Scientist: The target is a possible ArsR-family transcriptional regulator from Bacillus, perhaps one domain of it: MNISKVDLLLRSDLRVHILSYLLDGKAYPASELAHVAKIKPKTATYHLSKMQEEGILSIEKHGKHSYYRIFNSEISKILESFLVASPQEKIKPLLQSYLKN

The starting binder is a nanobody, numbered sequentially along its chain: QVQLVESGGGLVQAGGSLKVSCAASGRSLSEYNMAWFRQAPGKEREFVSGIGIYGATVYADSVKGRFTISRDNTKNTVSLQMDSLKPEDTAVYYCAALEHEVYRMRDPDYYDYWGQGTQVTVSS

Here is the predicted structure of the unmutated complex.
């Protein structure tokens, strides 16, 4: 995963929210990630499926429910580095959205 | 619940070095973004350095190149090596833990867990 793809990935406020939550290394269902990002479950599932197709996330089945995790620790390290490097410019719209809600 | 205890503060001459450490109990630090903040008398608490779960490090401009943050998940500690110390580094140094939102690492208002602090005094 190269730098330009990571920067484009992280321009989406919804993806920043979801990916930051997944950095603890645990797997979560789409419903919890939707709640964390304050979006509808269908919107969360769309973004999670896209990130899984892009190789960012992996999927685990727990019965009939799908759980999502960051694919591996190498990707987690890359995402973490970008999220800490310029957080104010990348997170300002996200922060203002939180304050409105 | 995680409990954080800082140690290693003291009095040191300008140009000297000091290492402060933060030990955690109750839960593993492997799940937390960790940071050091400092507060001098009459000033607001300010970010010094942070380290993510996967080892990404951040430094305030005023300490970059002089301070080194590290974590040791097997000892459940985070440490701050402080070299080339200046009188303006004099402050109470606080260890803090942030769950999840790594992009908020510099903002003290988002930290859930704090130590009681350790005094670092740098004399001229």
């Amino acid at each position: 995963m190269n730098i330009s793809k990571v920067d484009l990935l992280l321009r989406s406020d919804l993806r920043v929210h979801i990916l930051s939550y997944l950095l603890d290394g645990k797997a979560y269902p789409a419903s919890e990630l939707a709640h964390v990002a304050k979006i509808k479950p269908k919107t969360a599932t769309y973004h999670l499926s896209k990130m899984q197709e892009e190789g960012i996330l992996s999927i685990e089945k727990h019965g009939k429910h799908s759980y999502y995790r960051i694919f591996n620790s190498e990707i987690s390290k890359i995402l973490e580095s970008f999220l800490v490097a310029s957080p104010q410019e990348k997170i300002k719209p996200l922060l203002q959205s939180y304050l409105k809600n | 619940q995680v409990q954080l205890v800082e140690s290693g503060g003291g009095l040191v001459q300008a140009g000297g070095s000091l290492k402060v450490s933060c030990a955690a109990s109750g839960r593993s630090l492997s799940e937390y973004n960790m940071a050091w903040f400092r507060q001098a008398p009459g000033k607001e608490r300010e970010f010094v350095s942070g380290i993510g779960i996967y080892g990404a490090t951040v430094y305030a401009d005023s300490v970059k190149g002089r301070f080194t943050i590290s974590r040791d998940n097997t000892k459940n500690t985070v440490s701050l090596q402080m070299d080339s110390l200046k009188p303006e580094d004099t402050a109470v140094y606080y260890c803090a833990a942030l769950e999840h939102e790594v992009y908020r690492m510099r903002d003290p208002d988002y930290y859930d867990y704090w130590g009681q602090g350790t005094q670092v005094t740098v004399s001229s």

Where do they meet?

Colleague: The target offers a helical stretch around Val16, Ser20, Tyr21 and Leu23, and another from Ser76 to Val84, with Asp24 in a nearby loop. The binder's CDR2 backbone hydrogen-bonds to the target's Glu80, while CDR3 lies across both stretches. Every structure and binding outcome here is computed, not measured.

Scientist: Take Gly52Leu/Ile53Val/Tyr103Leu/Tyr110Lys. Gly52 grazes the target's Glu80, Ile53's backbone bonds to it, Tyr103 rests on the target's Val16 and Ser20, and Tyr110 has no regular partner. Would you expect this to help engagement?

Colleague: No, it should hinder it severely. No reliable pose emerges, and with the swaps arriving together, none can be singled out.

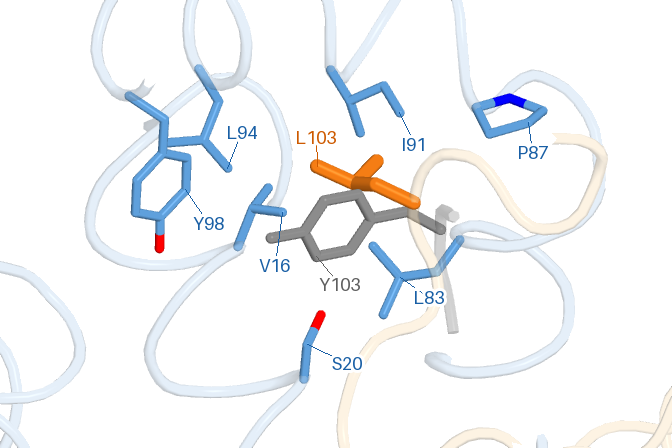
Tyr103Leu overlaid on the earlier pose, with the old side chain gray, the new one orange, and target residues including Val16, Ser20 and Leu83 blue. These views use one predicted model apiece and draw its polar contacts as dashes; the text follows the consensus of the predictions, so the two can differ.

Scientist: Tighter or looser binding after Tyr54Phe/Val102Ile/Arg104Ser/Arg106Gln? Tyr54 lies against the target's Leu23, Ser76, Lys77 and Glu80, and Val102 against its Leu23, Leu83 and Val84. Arg106 bonds to the target's Val84 backbone, while Arg104 holds nothing consistently.

Colleague: Much looser, by prediction, with no dependable placement. Phenylalanine cannot make Tyr54's hydrogen bond to the target's Leu23 backbone, but any of the swaps could be responsible.

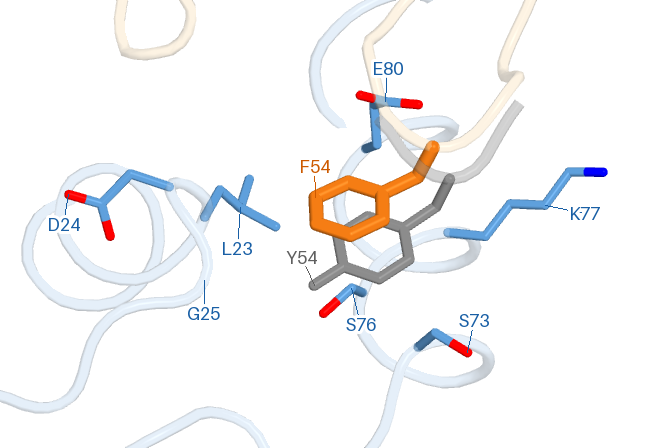
Tyr54Phe beside the target's Leu23, Ser76, Lys77 and Glu80.

Scientist: Would Tyr103Glu alone, replacing the ring on the target's Val16 and Ser20, be a gain or a loss?

Colleague: A large predicted loss, leaving the pose uncertain. In this setting, a charged carboxylate may be a poor substitute for the ring's packing.

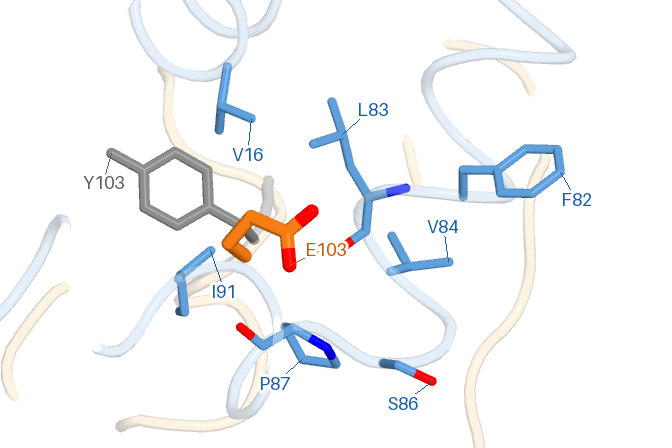
Tyr103Glu overlaid on the earlier pose, near the target's Val16, Leu83 and Val84.

Scientist: Arg104 has no lasting target contact. Does the Arg104His variant lose affinity?

Colleague: Yes, predicted affinity falls sharply. Histidine finds no steady partner either. The binder's Ala56 and Met105 gain packing on the target's Ser81 and Val84, while its Val58 and His100 lose theirs on Val84 and Tyr21. The effect seems indirect, and these contacts don't explain its size.

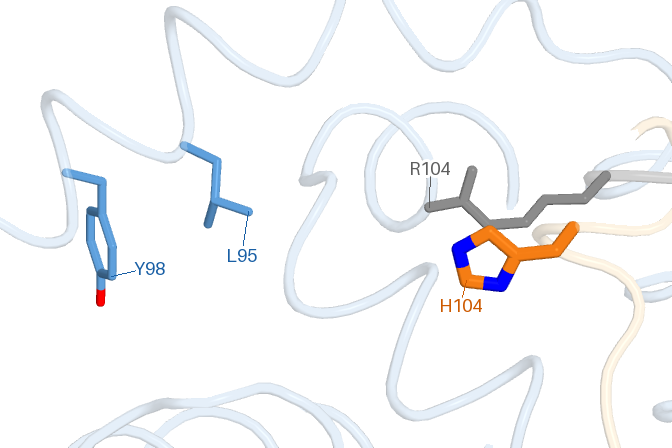
Arg104His with the target's Leu95 and Tyr98.

Scientist: How does Ile53Asn/Tyr54Leu/Tyr103Leu/Arg106Lys compare with the best design so far, still the original? Ile53 and Tyr54 hold the target's Glu80, Tyr103 covers its Val16 and Ser20, and Arg106 reaches its Val84 backbone.

Colleague: It is predicted to bind far more weakly. Both loops change at once and no credible complex forms, so the cause stays open.

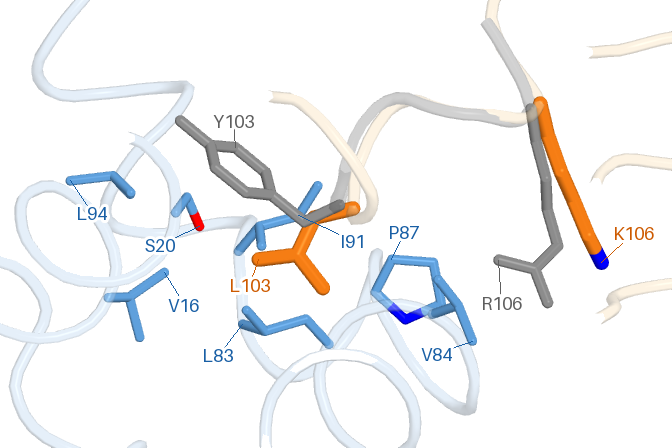
Tyr103Leu/Arg106Lys overlaid on the earlier pose, near the target's Val16, Ser20 and Val84.

Scientist: Would Tyr54Lys/His100Tyr/Tyr103Leu/Arg106Tyr make a stronger or weaker binder? Besides those same contacts at 54, 103 and 106, it involves His100, which lies against the target's Tyr21 and bonds to its backbone.

Colleague: Far weaker in the model, without a settled pose. Lysine at 54 might be repelled by the target's Lys77, though this variant can't isolate that.

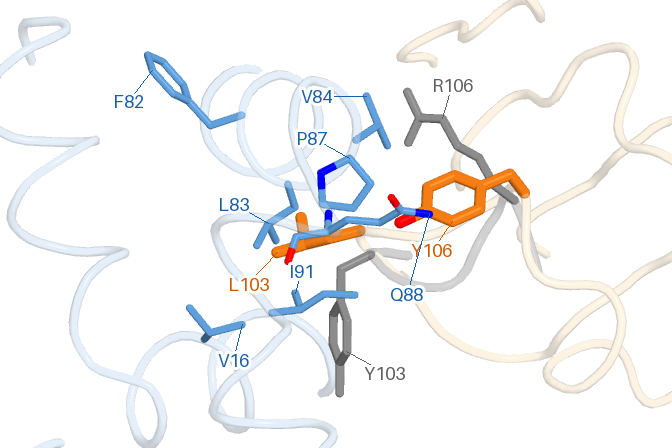
Tyr103Leu/Arg106Tyr overlaid on the earlier pose, near the target's Val16, Leu83 and Val84.

Scientist: Would you expect Tyr103Leu by itself to help, at the contact with the target's Val16 and Ser20?

Colleague: No, it should hinder engagement. Leucine keeps both partners and adds the target's Leu83. The binder's Ile53 and His100 also reach the target's Asp24, and Ala56 reaches its Val84. The contacts don't explain the loss, and they show that touching more need not mean fitting better.

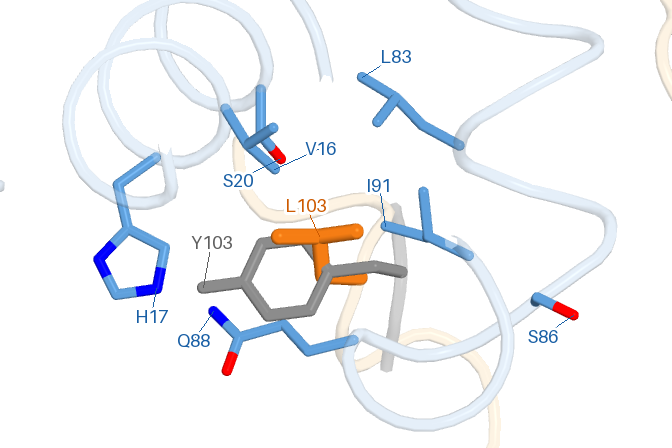
Tyr103Leu among the target's Val16, His17, Ser20 and Leu83.

Scientist: Tighter or looser after His100Asp, where histidine packs and hydrogen-bonds with the target's Tyr21?

Colleague: Much looser, the prediction says, and the binder has no convincing placement. Aspartate would put negative charge near the target's Asp24, so repulsion is a plausible reason.

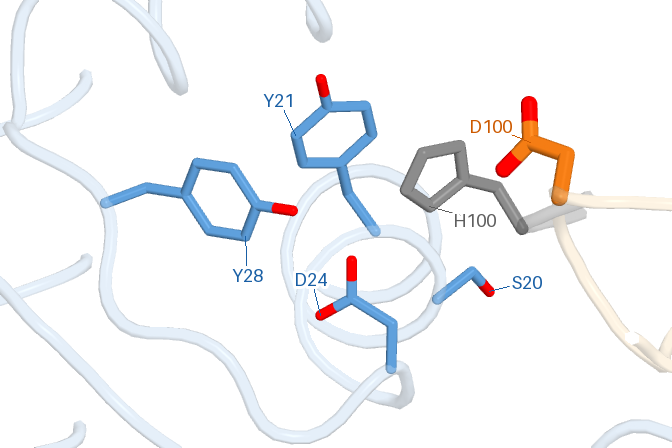
His100Asp overlaid on the earlier pose, near the target's Tyr21, Asp24 and Tyr28.

Scientist: Gly52 only brushes the target's Glu80. Would Gly52Tyr be a gain or a loss?

Colleague: A heavy predicted loss, with no trustworthy pose. A ring may crowd the neighboring backbone that holds Glu80, or the loop may need a conformation that glycine adopts most easily.

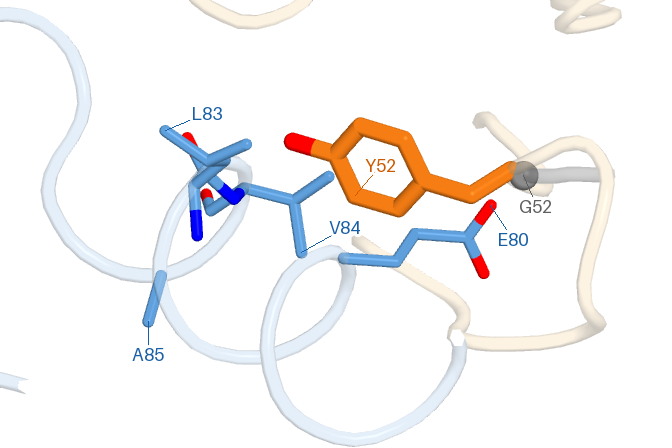
Gly52Tyr overlaid on the earlier pose, near the target's Glu80, Leu83 and Val84.

Scientist: Glu101 lightly touches the target's His17 and Ser20. Does Glu101Gly lose affinity?

Colleague: Yes, modelled affinity drops, and the pose shifts. Glycine just skims Ser20. The binder's Val102 leaves the target's Leu23 and Leu83, and His100 stops packing on Tyr21. New contacts from the binder's Ala56, His100 and Tyr103 apparently don't compensate. In this version of CDR3, extra flexibility may unseat the hydrophobic contact.

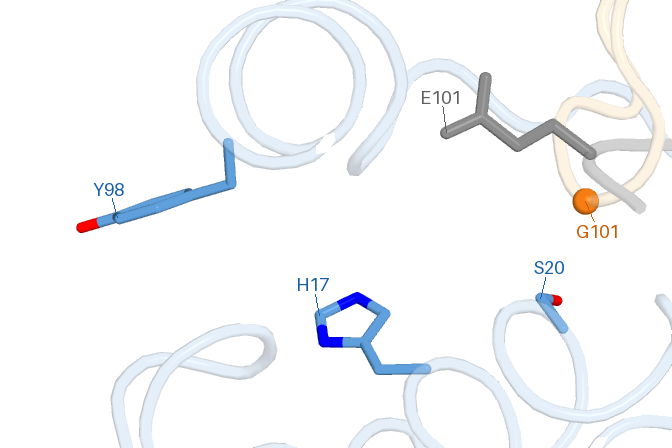
Glu101Gly with the target's His17, Ser20 and Tyr98.

Scientist: Describe how Tyr54Leu alone compares with the original. Tyrosine spans the target's Leu23, Ser76, Lys77 and Glu80, and bonds to Leu23's backbone.

Colleague: It is predicted to bind more tightly, and becomes the best design so far. Leucine gives up Leu23 but keeps the other packing and the backbone bond to Glu80. The binder's Ile53 now rests on the target's Leu23 and Asp24, and Ala56 on its Val84. A smaller side chain may let CDR2 settle closer.

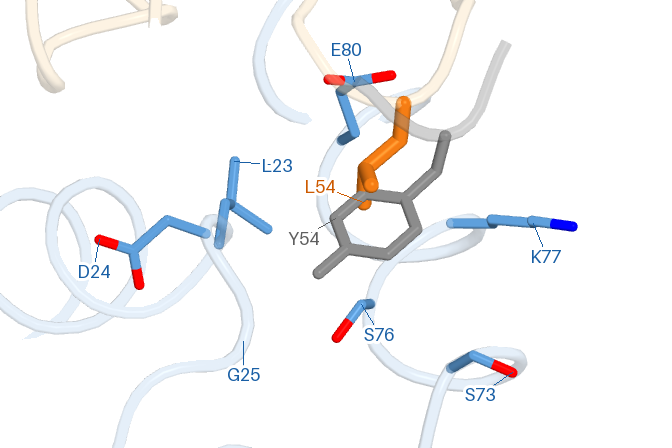
Tyr54Leu among the target's Leu23, Ser76, Lys77 and Glu80.

Scientist: On that design, would Asn33His/Ile53Arg/His100Lys/Tyr103Glu be stronger or weaker? Asn33, in CDR1, grazes the target's Glu80, and Ile53 meets its Leu23, Asp24 and Glu80. His100 rests on the target's Tyr21, while Tyr103 covers its Val16, His17 and Ser20, hydrogen-bonding to His17.

Colleague: Stronger, by prediction, so the whole set carries forward. Lys100 stays against the target's Tyr21, bonds to its backbone and forms a salt bridge with Asp24. Arg53 also lies against Asp24. Glu103 hydrogen-bonds to the target's His17 and Ser20, while His33 makes only light contact.

Charge complementarity may contribute, but no swap can take individual credit. Tyr103Glu alone fared very badly in the original, so its surroundings evidently matter.

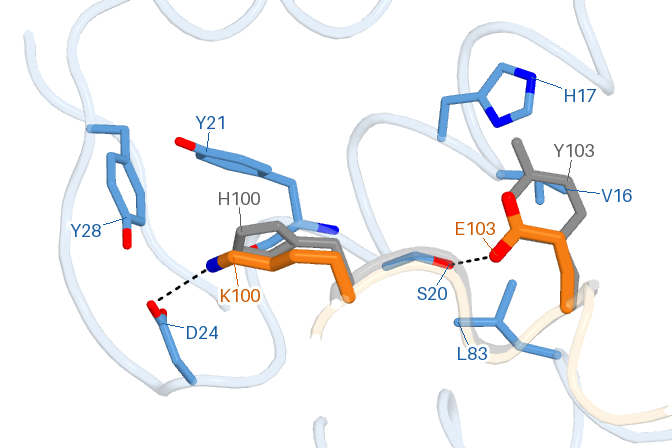
Tyr103Glu/His100Lys with the target's His17, Ser20, Tyr21 and Asp24.

Scientist: Would you expect Arg53Asn/Leu54Trp/Ala56Asn/Val102Tyr to help? Arg53, Leu54 and Ala56 all bond to the target's Glu80 through their backbones, and Val102 sits against its Leu23, Leu83 and Val84.

Colleague: No, it should hinder engagement greatly, and the model can't place the binder reliably. Larger side chains at 54, 56 and 102 could overfill close contacts, although their effects can't be separated.

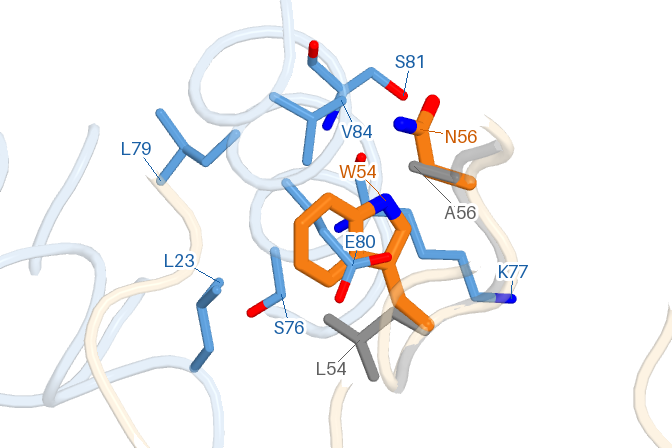
Leu54Trp/Ala56Asn overlaid on the earlier pose, near the target's Lys77, Glu80 and Ser81.

Scientist: Tighter or looser after Gly52Ala/Leu54Ile/Gly55Arg/Glu103Leu? Gly52 skims the target's Glu80, Leu54 and Gly55 bond to it, and Glu103 bonds to its His17 and Ser20.

Colleague: Far looser in the prediction, with no clear pose. Replacing both glycines may strain CDR2, and leucine can't make Glu103's side-chain hydrogen bonds. Either could contribute.

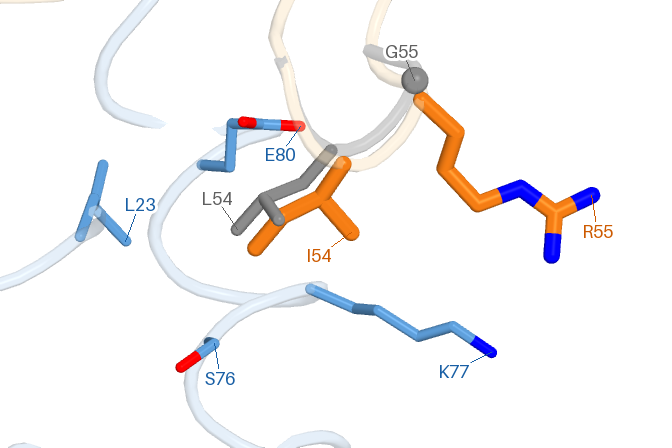
Leu54Ile/Gly55Arg beside the target's Leu23, Ser76, Lys77 and Glu80.

Scientist: Would Leu54Phe/Val58Phe/Val102Ile/Arg106Leu be a gain or a loss? Leu54 lies on the target's Ser76, Lys77 and Glu80, and Val102 on its Leu23, Leu83 and Val84. Val58 brushes that Val84, and Arg106 bonds to its backbone.

Colleague: A predicted loss. Phe54 adds the target's Leu23 and Ser73, Phe58 covers its Glu80, Ser81 and Val84, and Ile102 trades Leu23 for Glu80 and a backbone bond to Ser20. However, Leu106 loses the bond to Val84, and Glu103 loses its bond to His17. The added packing may not repay those polar contacts.

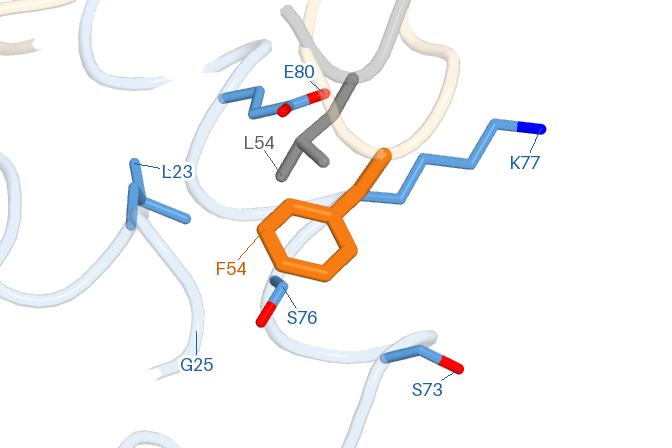
Leu54Phe among the target's Leu23, Ser73, Ser76, Lys77 and Glu80.

Scientist: Does Gly52Gln, at that faint contact with the target's Glu80, lose affinity?

Colleague: Yes, a great deal of predicted affinity, and the pose becomes doubtful. A flexible polar side chain fares as badly as the ring did, suggesting that this position needs glycine's small size or backbone freedom.

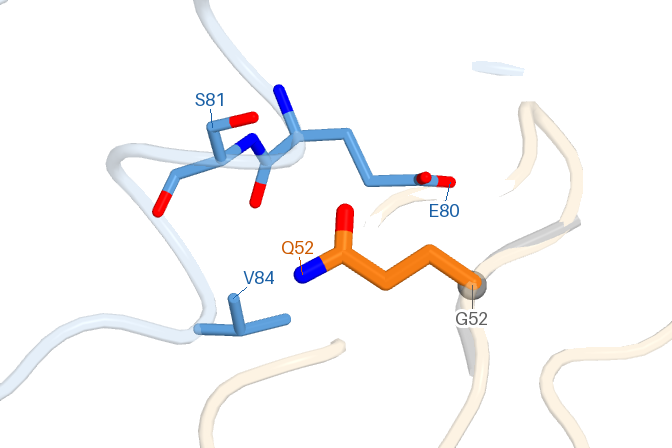
Gly52Gln overlaid on the earlier pose, near the target's Glu80, Ser81 and Val84.

Scientist: How does Lys100Thr compare with the best design so far? Lysine holds the target's Tyr21 and pairs with its Asp24.

Colleague: It is predicted to bind about as well, and lysine stays. Threonine merely brushes the target's Ser20 and Tyr21, the salt bridge disappears, and the binder's Glu103 loses its bond to His17. The contacts don't explain the tie. Perhaps the salt bridge contributes little, and avoiding negative charge here matters more.

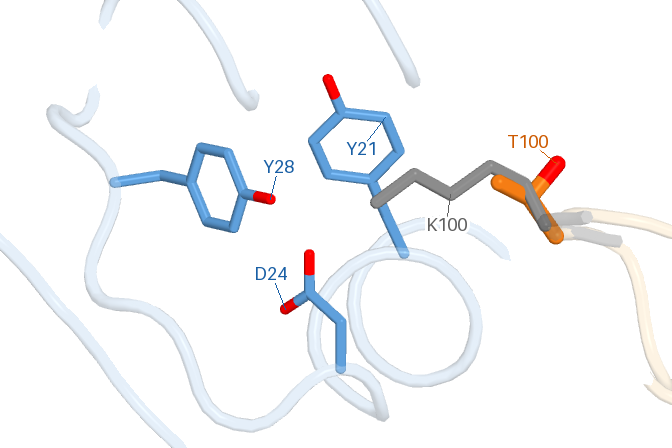
Lys100Thr with the target's Tyr21, Asp24 and Tyr28.

Scientist: In the current design, Glu101 just grazes the target's Ser20. Would Glu101Gly now make a stronger or weaker binder?

Colleague: Stronger, as modelled, making it the best design so far. Gly101's backbone hydrogen-bonds to Ser20, and the binder's Glu103 gains packing on the target's His17. The same swap hurt the original. With Lys100 and Glu103 now on either side, flexibility may let the loop approach the helix without slipping.

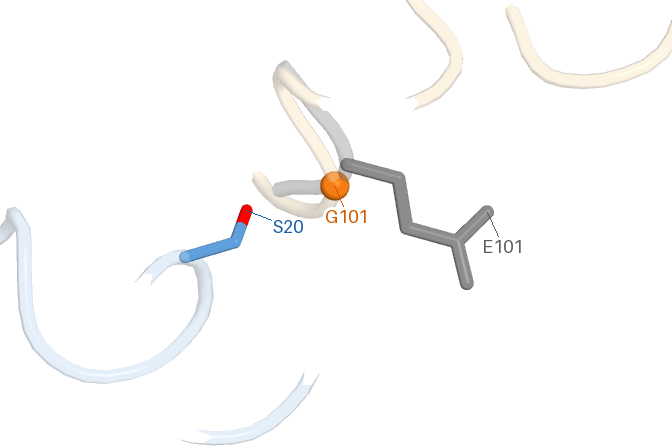
Glu101Gly beside the target's Ser20.

Scientist: Would you expect Leu54Ile/Gly55Gln/Glu103Ile/Arg106Thr to help that design? Leu54 and Gly55 hold the target's Glu80, Glu103 engages its Val16, His17 and Ser20, and Arg106 bonds to its Val84 backbone.

Colleague: No, it should hinder engagement badly, and the pose shifts. Ile54 and Gln55 keep their backbone bonds to Glu80, but Ile103 moves onto the target's Leu83 and Val84, and Thr106 has no stable partner. The binder's Val102 leaves Leu23 and Leu83, and Lys100 loses its bond to Tyr21. The damage appears concentrated in CDR3, perhaps because its polar anchors are gone.

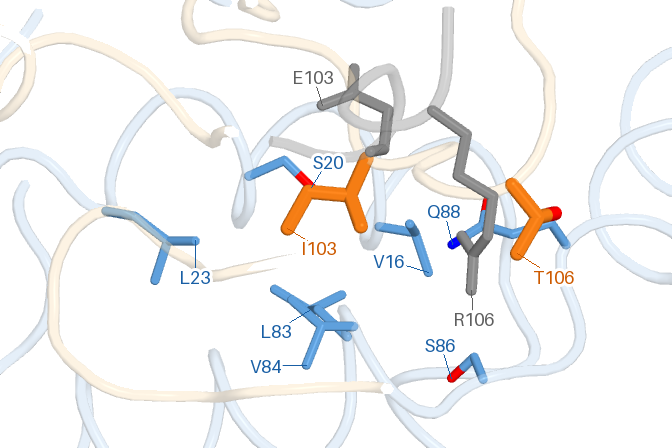
Glu103Ile/Arg106Thr near the target's Val16, Ser20, Leu83 and Val84.

Scientist: Which design comes out best overall?

Colleague: The one carrying Asn33His/Ile53Arg/Tyr54Leu/His100Lys/Glu101Gly/Tyr103Glu. It is predicted to bind far better than the original, with a confidently modelled interface: QVQLVESGGGLVQAGGSLKVSCAASGRSLSEYHMAWFRQAPGKEREFVSGIGRLGATVYADSVKGRFTISRDNTKNTVSLQMDSLKPEDTAVYYCAALEKGVERMRDPDYYDYWGQGTQVTVSS

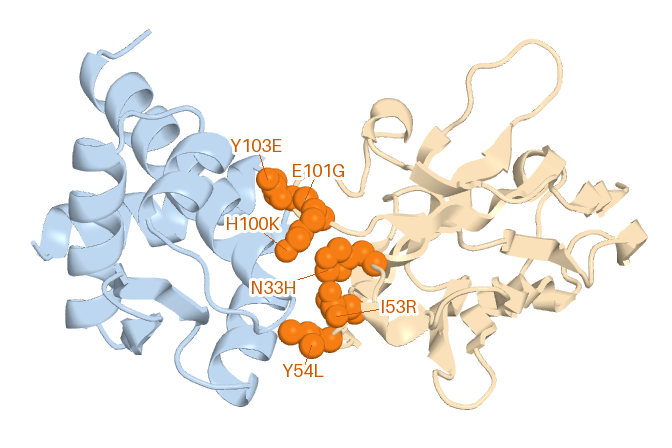
The final complex, with the target pale blue, the binder pale orange, and side chains that differ from the start as orange spheres.

Scientist: So what does this target want from a binder?

Colleague: The predictions favor a CDR2 whose backbone, from 53 to 56, hydrogen-bonds to the target's Glu80. That goes with glycine at 52, small residues at 55 and 56, and leucine rather than tyrosine at 54, against the target's Ser76 and Lys77.

In CDR3, they favor a compact hydrophobic residue, Val102, on the target's Leu23, Leu83 and Val84, with polar contacts around it. Glu103 and Arg104 bond to the target's His17, Gly101 and Glu103 to its Ser20, and Arg106 to its Val84 backbone. The glutamate and glycine appear favorable only alongside the other retained swaps. Near the target's Asp24, Arg53 and Lys100 fit, though threonine serves about as well at 100.

The predictions argue against side chains at 52, aspartate at 100, histidine at 104, and combinations that trade CDR3's hydrogen bonds for extra hydrophobic packing.